Researcher: The surface this nanobody covers is a stretch of β-strand with neighbouring helices and loops, on a putative endonuclease from Sphingobacterium.

The target, possibly one domain of the protein, is: MYFVYVLYSSALDRYYVGYTSDLFDRLKKHNNHHRGFTGRTSDWRIVYTEIYEEKLQAMDREQEIKSWKSRKRLINLISSAGSGHSD

The starting nanobody is: DVQLVESGGGLVQAGGSLRLSCAASGFTFSKYIMYWGRQAPGKGREWVSGIQQDGSRKAYAKSVKGRFTISRDNAKNTLYLQMNNLKPEDTALYYCARTPLGPSDPEYWGQGTQVTVSS

Backbone model:
């Protein structure tokens, strides 16, 4: 099973879109890896998730969301779906 | 204190059906993707089925697709697995699990319920 996820960092006021088969391991890497886009801070949290059966489905969805190039559309997606964010 | 308590397991003949339940407490159930996993004797854990927070999307492993149906009732904080046309290879300890949201919000799983399918 695969996940499409959206991270938010309040320190950077930025969103990140990715996919993974292991949310816990991937989130840990984002918060502890200092070389990638997300490695500039350690306060990344998941604010939106979607579940998929297959890798290609998750890859296609991730690419669709990234193709919007629109912070507003991304925020609307997060707000419209019962995502797991809590604050 | 997060708790996940599975029930509904048992012994059943091949071709039979069982309905598993997972009662959740100690967290806001509707905020989490939930899933069923299983572990057969002498094998590693494998995912079986997962479900979106609002139930709008469901995922199944190839080995169970078309035979198993996952569902959730957010008002009752309960996750379900309807298992039809059971096969001996479905014999396993079945557990429900909550997906993580952050480094301090890890995955949780229950103790599981045994399903045994006789030929």
């Amino acid at each position: 099973m695969y996940f499409v996820y959206v991270l938010y960092s309040s320190a950077l006021d930025r969103y990140y879109v990715g996919y993974t088969s292991d949310l816990f391991d991937r989130l840990k890497k984002h918060n502890n890896h200092h070389r990638g886009f997300t490695g500039r801070t350690s306060d990344w949290r998941i604010v939106y998730t979607e579940i998929y059966e297959e890798k290609l489905q998750a890859m296609d969805r991730e690419q669709e969301i990234k193709s919007w190039k629109s912070r507003k559309r991304l925020i609307n997606l997060i707000s419209s779906a019962g995502s797991g964010h809590s604050d | 204190d997060v708790q996940l308590v599975e029930s509904g397991g048992g012994l059943v003949q091949a071709g039979g059906s069982l309905r598993l339940s997972c009662a959740a407490s100690g967290f806001t159930f509707s905020k989490y993707i939930m899933y069923w996993g299983r572990q057969a004797p002498g094998k590693g854990r494998e995912w079986v089925s997962g479900i979106q927070q609002d139930g709008s999307r469901k995922a199944y492993a190839k080995s169970v697709k078309g035979r198993f149906t996952i569902s959730r009732d957010n008002a009752k904080n309960t996750l379900y697995l309807q298992m039809n046309n059971l096969k001996p290879e479905d014999t396993a300890l079945y557990y429900c699990a909550r997906t993580p949201l952050g480094p301090s919000d890890p995955e949780y799983w229950g103790q599981g319920t045994q399903v045994t399918v006789s030929s």

How do they meet?

Modeller: All structures and binding effects here are computed, not measured. Numbering runs sequentially along each chain, without an antibody scheme. The binder's I33 rests against target F3 and T49 to I51, while its Q52 and R57 hydrogen-bond to the backbone of the latter strand. CDR3 reaches target L23, F24 and I46, and the framework meets target M1 and E53.

Researcher: Taking that as the baseline, what does K31→Y in CDR1 do?

Modeller: Computed binding stays about level, so the baseline stands. The lysine only brushes the target's tail from S83 to S86, and tyrosine is similarly peripheral.

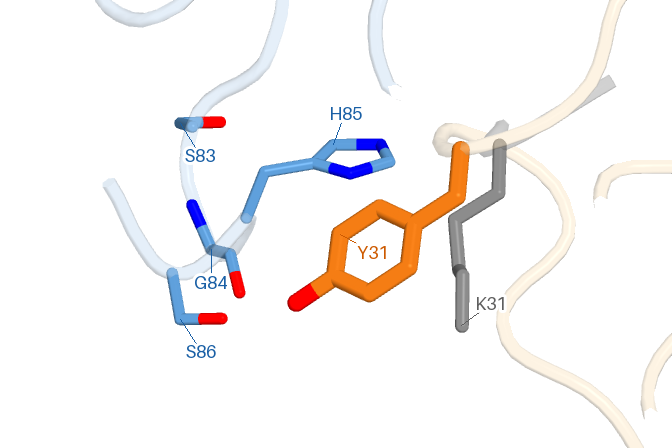
K31→Y beside target S83 to S86, with the old side chain gray, the new one orange and target residues blue. In every panel, a dashed line is a polar contact in that particular model; the description keeps to bonds found in a majority of the models.

Researcher: And G50→V with Q52→V, in CDR2?

Modeller: Predicted affinity decreases sharply. Binder G50 lies near target M1 and I51, and binder Q52 bonds to the backbone of target T49 and I51, which a valine side chain cannot do. Lost bonds or crowding might be responsible, but the variant cannot be placed reliably on the target.

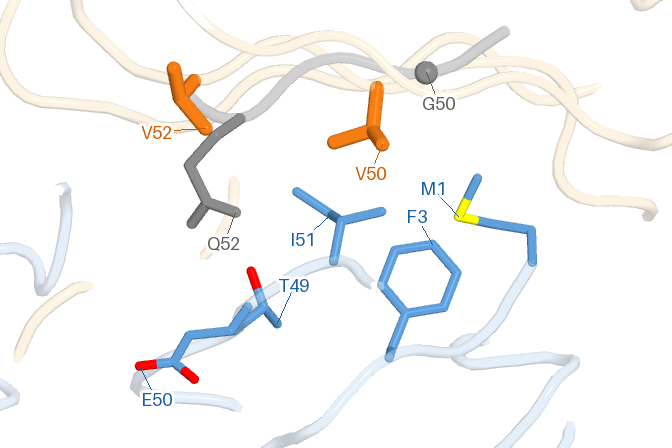
Q52→V and G50→V with target M1, F3 and T49 to I51.

Researcher: What about K31→D with K58→H in CDR2?

Modeller: The pair performs much like the baseline in silico and is not kept. Aspartate makes no lasting contact, and histidine grazes target E53 as lysine does. Binder R57 leaves the side of target I51 at no evident cost.

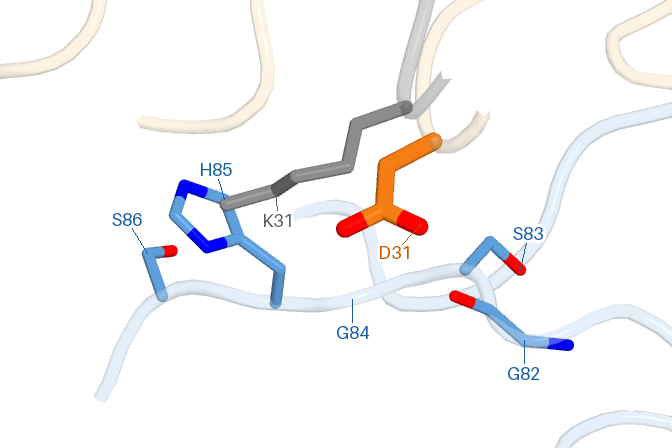
K31→D beside target G82 to S86.

Researcher: How does I33→N in CDR1 fare with Q52→T?

Modeller: Predicted affinity is about unchanged, and the baseline stays. Asparagine trades isoleucine's packing for a bond to the target's T49 backbone, while threonine loses glutamine's bonds. The binder shifts, shedding some CDR3 contacts but bringing its Y35 against target F3, T49 and I51, which may compensate.

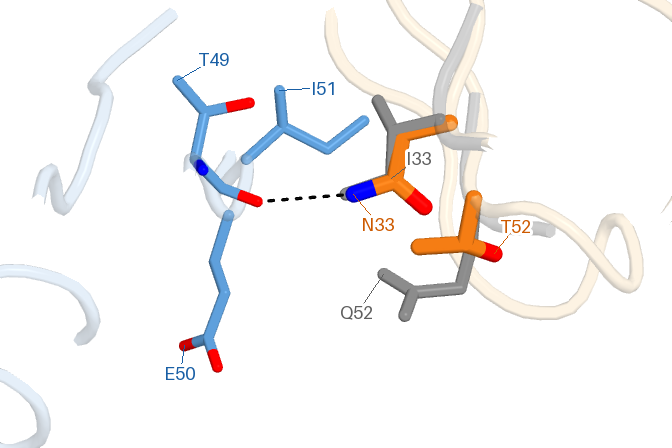
I33→N and Q52→T at target T49 to I51, with the old binder overlaid on the new pose.

Researcher: The next step combines K31→R with P106→V in CDR3. What happens?

Modeller: It is predicted to bind better and becomes the baseline. Valine reaches target F24, where proline has no stable contact, while arginine only skims target S83. The backbone bond to target I46 passes from binder L101 to G102, and L101 settles against target V47. The added hydrophobic contact is a plausible cause, though neither replacement is isolated.

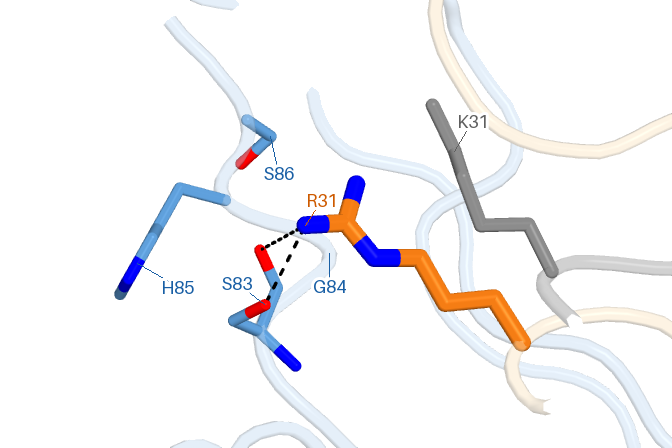
K31→R beside target S83 to S86.

Researcher: What of G50→L with D105→F in CDR3?

Modeller: Computed binding goes down steeply. Leucine meets target M1 and F3, and phenylalanine adds target I46 to aspartate's contact with L27. However, binder I33, Y35 and A59 lose target F3, M1 and I51, respectively. Bulk at position 50 may push established neighbours aside.

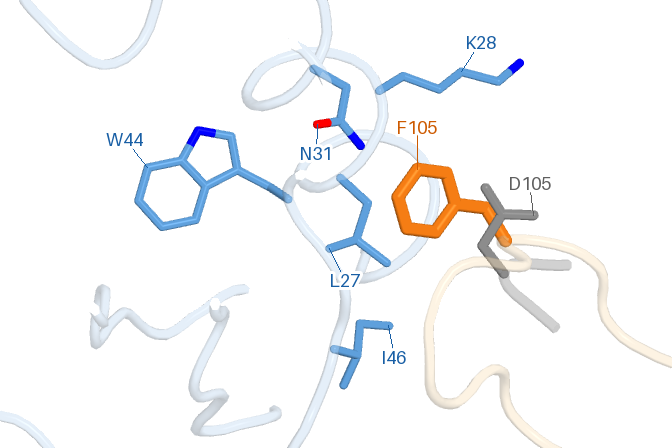
D105→F among target L27, K28, N31, W44 and I46.

Researcher: And Q53→H alone, in CDR2?

Modeller: Predicted affinity increases, so histidine is carried forward. Glutamine hydrogen-bonds to target T49, whereas histidine lies against target A81 and bonds to its backbone. A flat ring with polar nitrogens can do both jobs, which may suit this spot.

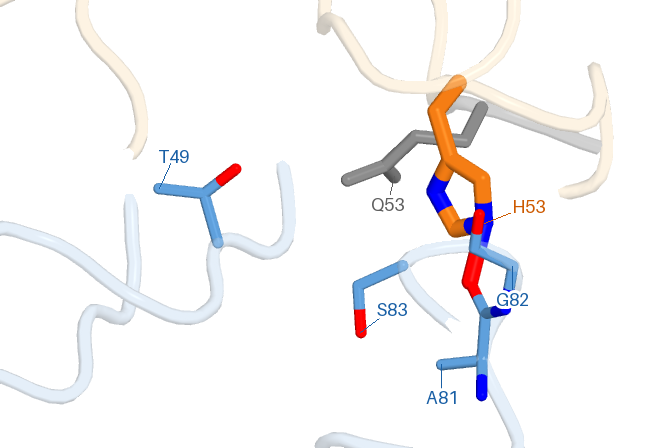
Q53→H with target T49 and A81 to S83.

Researcher: What follows from I33→H with H53→L?

Modeller: That design underperforms in silico. Leucine still touches target A81 but cannot keep the hydrogen bond, and histidine at 33 loses isoleucine's snug fit. Binder Y35 again gains contacts in a shifted pose, but loses target M1, and binder Q52 loses its bond to target T49.

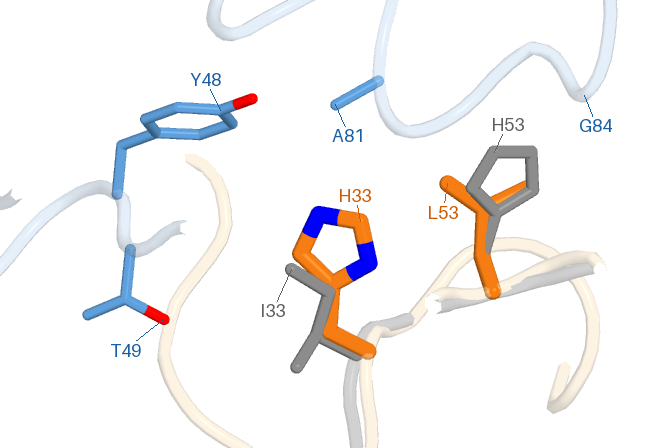
I33→H and H53→L near target Y48, T49, A81 and G84, with the old binder overlaid on the new pose.

Researcher: How about R31→T with P100→L in CDR3?

Modeller: It is predicted to bind far worse. Threonine stays peripheral. Leucine keeps proline's contacts with target L23 and F24 and adds I46, yet binder V106 comes off F24. Proline's rigidity may help shape the loop, although this step cannot separate the replacements.

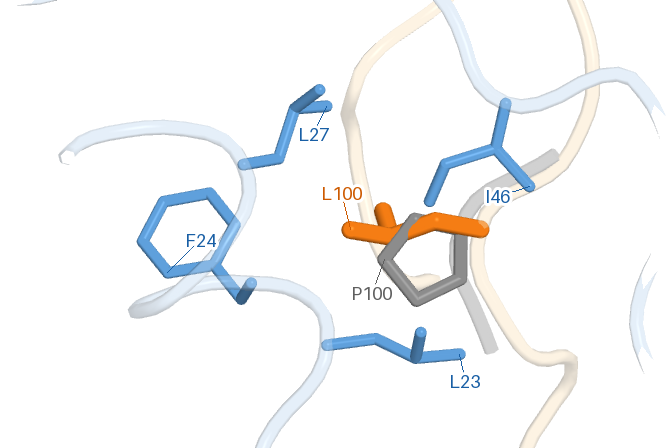
P100→L among target L23, F24, L27 and I46.

Researcher: What does G102→F do in CDR3?

Modeller: Computed binding goes down. Phenylalanine leans on target R45, and glycine's backbone bond to target I46 reverts to binder L101. The pose shifts, gaining contacts at target L27 and N31 but losing others at F24, V47 and E50. Having no side chain probably lets glycine sit close to the strand.

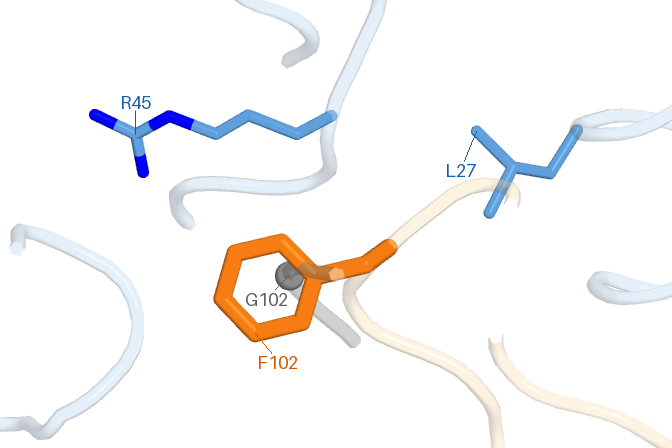
G102→F near target L27 and R45, with the old binder overlaid on the new pose.

Researcher: And R57→K in CDR2?

Modeller: Predicted affinity hardly moves, so arginine stays. Lysine keeps the contact with target Y52 but not E50 or the bond to I51, and binder Q52 stops resting against I51. The contacts do not explain this tolerance, though the retained positive charge might.

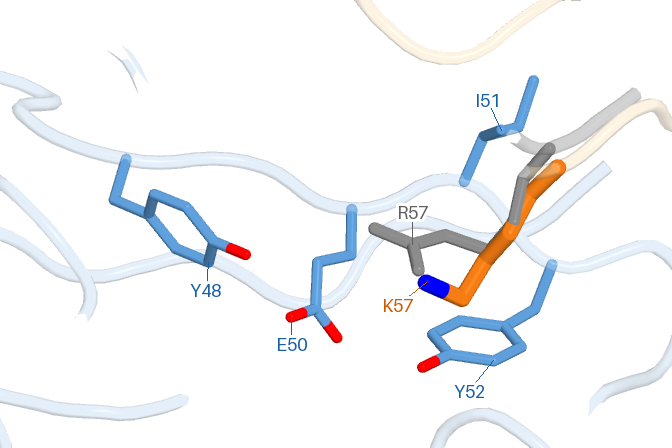
R57→K beside target Y48 and E50 to Y52.

Researcher: How does H53→E with P100→Y compare with the baseline?

Modeller: It is predicted to bind far worse and is dropped. Glutamate loses histidine's hold on target A81, and tyrosine meets target F24 and L27 instead of L23 and F24. The pose shifts, and binder G102 cedes its bond with target I46 to binder L101. Either replacement could be responsible.

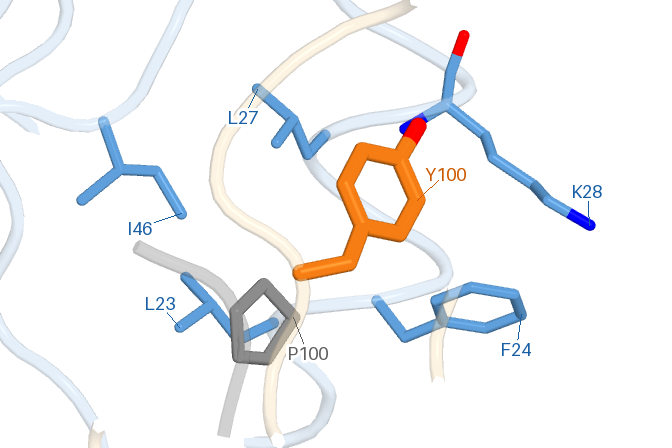
P100→Y among target L23, F24, L27, K28 and I46.

Researcher: What comes of P103→D with V106→Y, both in CDR3?

Modeller: The pair outperforms the baseline in silico and takes its place. Proline has no regular partner, whereas aspartate forms a salt bridge with target R45. Tyrosine takes over valine's contact with target F24, offering an aromatic surface. Either or both could supply the gain.

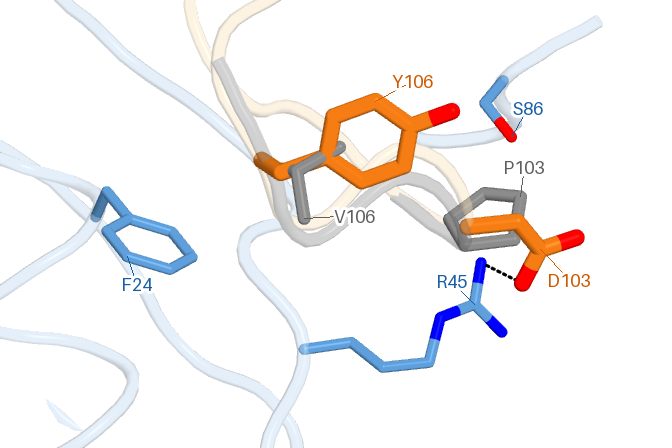
P103→D and V106→Y with target F24, R45 and S86.

Researcher: From there, what does I33→T with G102→M do?

Modeller: Computed binding goes down a long way. Threonine gives up isoleucine's packing and only grazes target T49, and methionine loses glycine's backbone bond. As the binder shifts, its T99 and P100 lose target F3 and L23, and new contacts from its Y35 and A59 apparently fail to compensate.

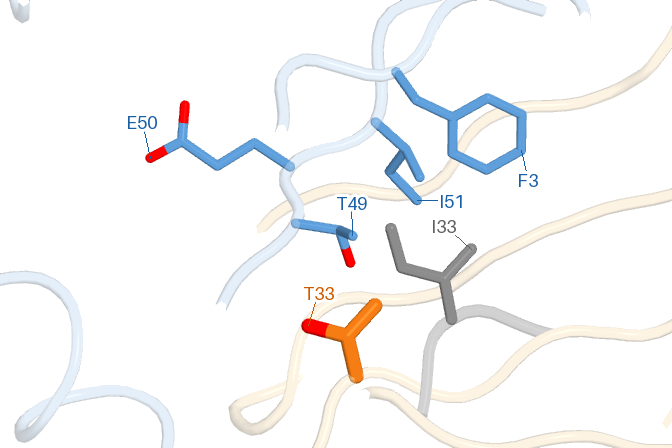
I33→T with target F3 and T49 to I51.

Researcher: What about R57→L with S104→P in CDR3?

Modeller: The design underperforms badly in silico. Leucine keeps only target Y52, much as lysine does, and binder position 104 stays without a partner. Lost charge or a proline-constrained loop could be the cause, but the contacts cannot say.

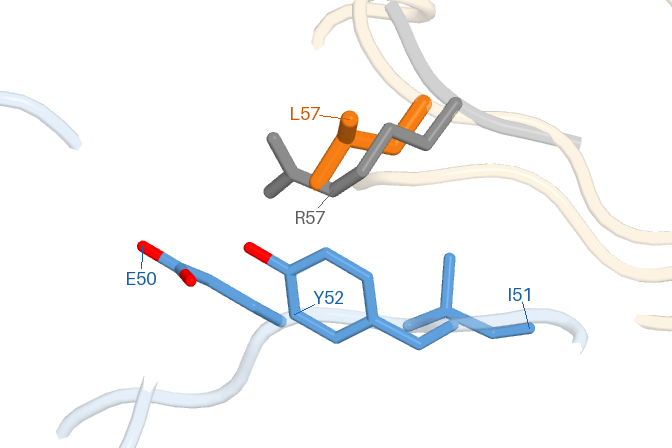
R57→L beside target E50 to Y52.

Researcher: And Q52→S with G102→S?

Modeller: Predicted affinity decreases greatly, and no dependable pose emerges. Both original residues bond to the target's backbone. Serine may be too short at 52 and intrusive at 102, but that is conjecture.

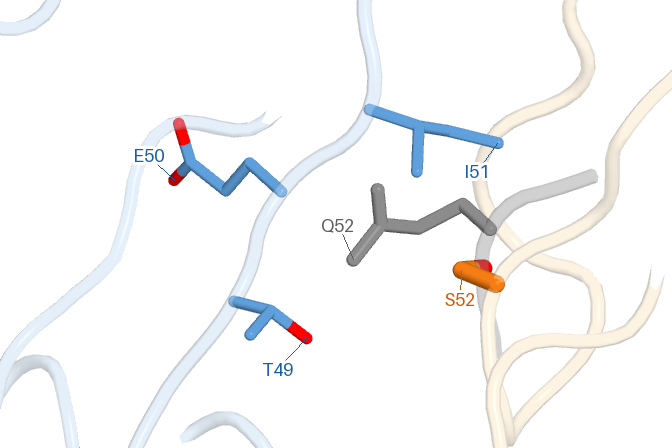
Q52→S beside target T49 to I51.

Researcher: Which design is best overall?

Modeller: The one carrying K31→R, Q53→H, P103→D and P106→Y. It is predicted to bind far better than the start, with a confidently modelled interface.

Its sequence is: DVQLVESGGGLVQAGGSLRLSCAASGFTFSRYIMYWGRQAPGKGREWVSGIQHDGSRKAYAKSVKGRFTISRDNAKNTLYLQMNNLKPEDTALYYCARTPLGDSDYEYWGQGTQVTVSS

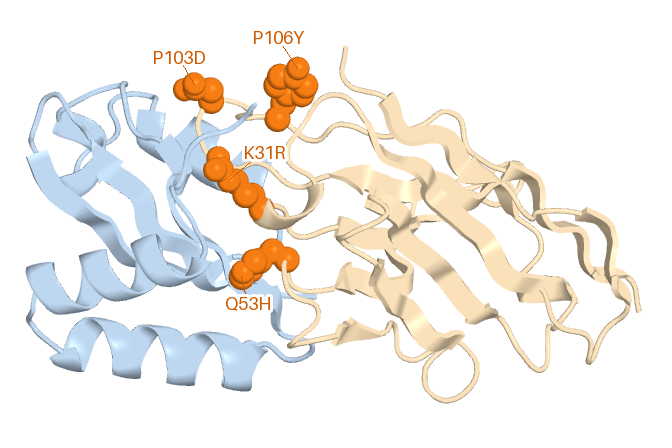
The final complex, with the target pale blue, the binder pale orange and side chains that differ from the start as orange spheres.

Researcher: What does this target want from a binder?

Modeller: Along the target's T49 to Y52, the predictions favor hydrophobic isoleucine at binder position 33, hydrogen-bonding glutamine at 52 and a long positive side chain at 57, although N33 with T52 is tolerated in a shifted pose. Histidine at 53, against target A81, is the only gain isolated to one replacement. Further support comes from binder Y35 and W47 on target M1, and binder Y60 and K65 on target E53.

In CDR3, the predictions favor proline at 100 against target L23 and F24, glycine at 102 beside target I46, and, as a pair, an acid at 103 facing target R45 and an aromatic at 106 on target F24. They disfavor bulk at 102 and, on evidence from paired replacements only, larger side chains at 50 or 100 and leucine at 57. New contacts that displace existing ones often come with lower predicted affinity.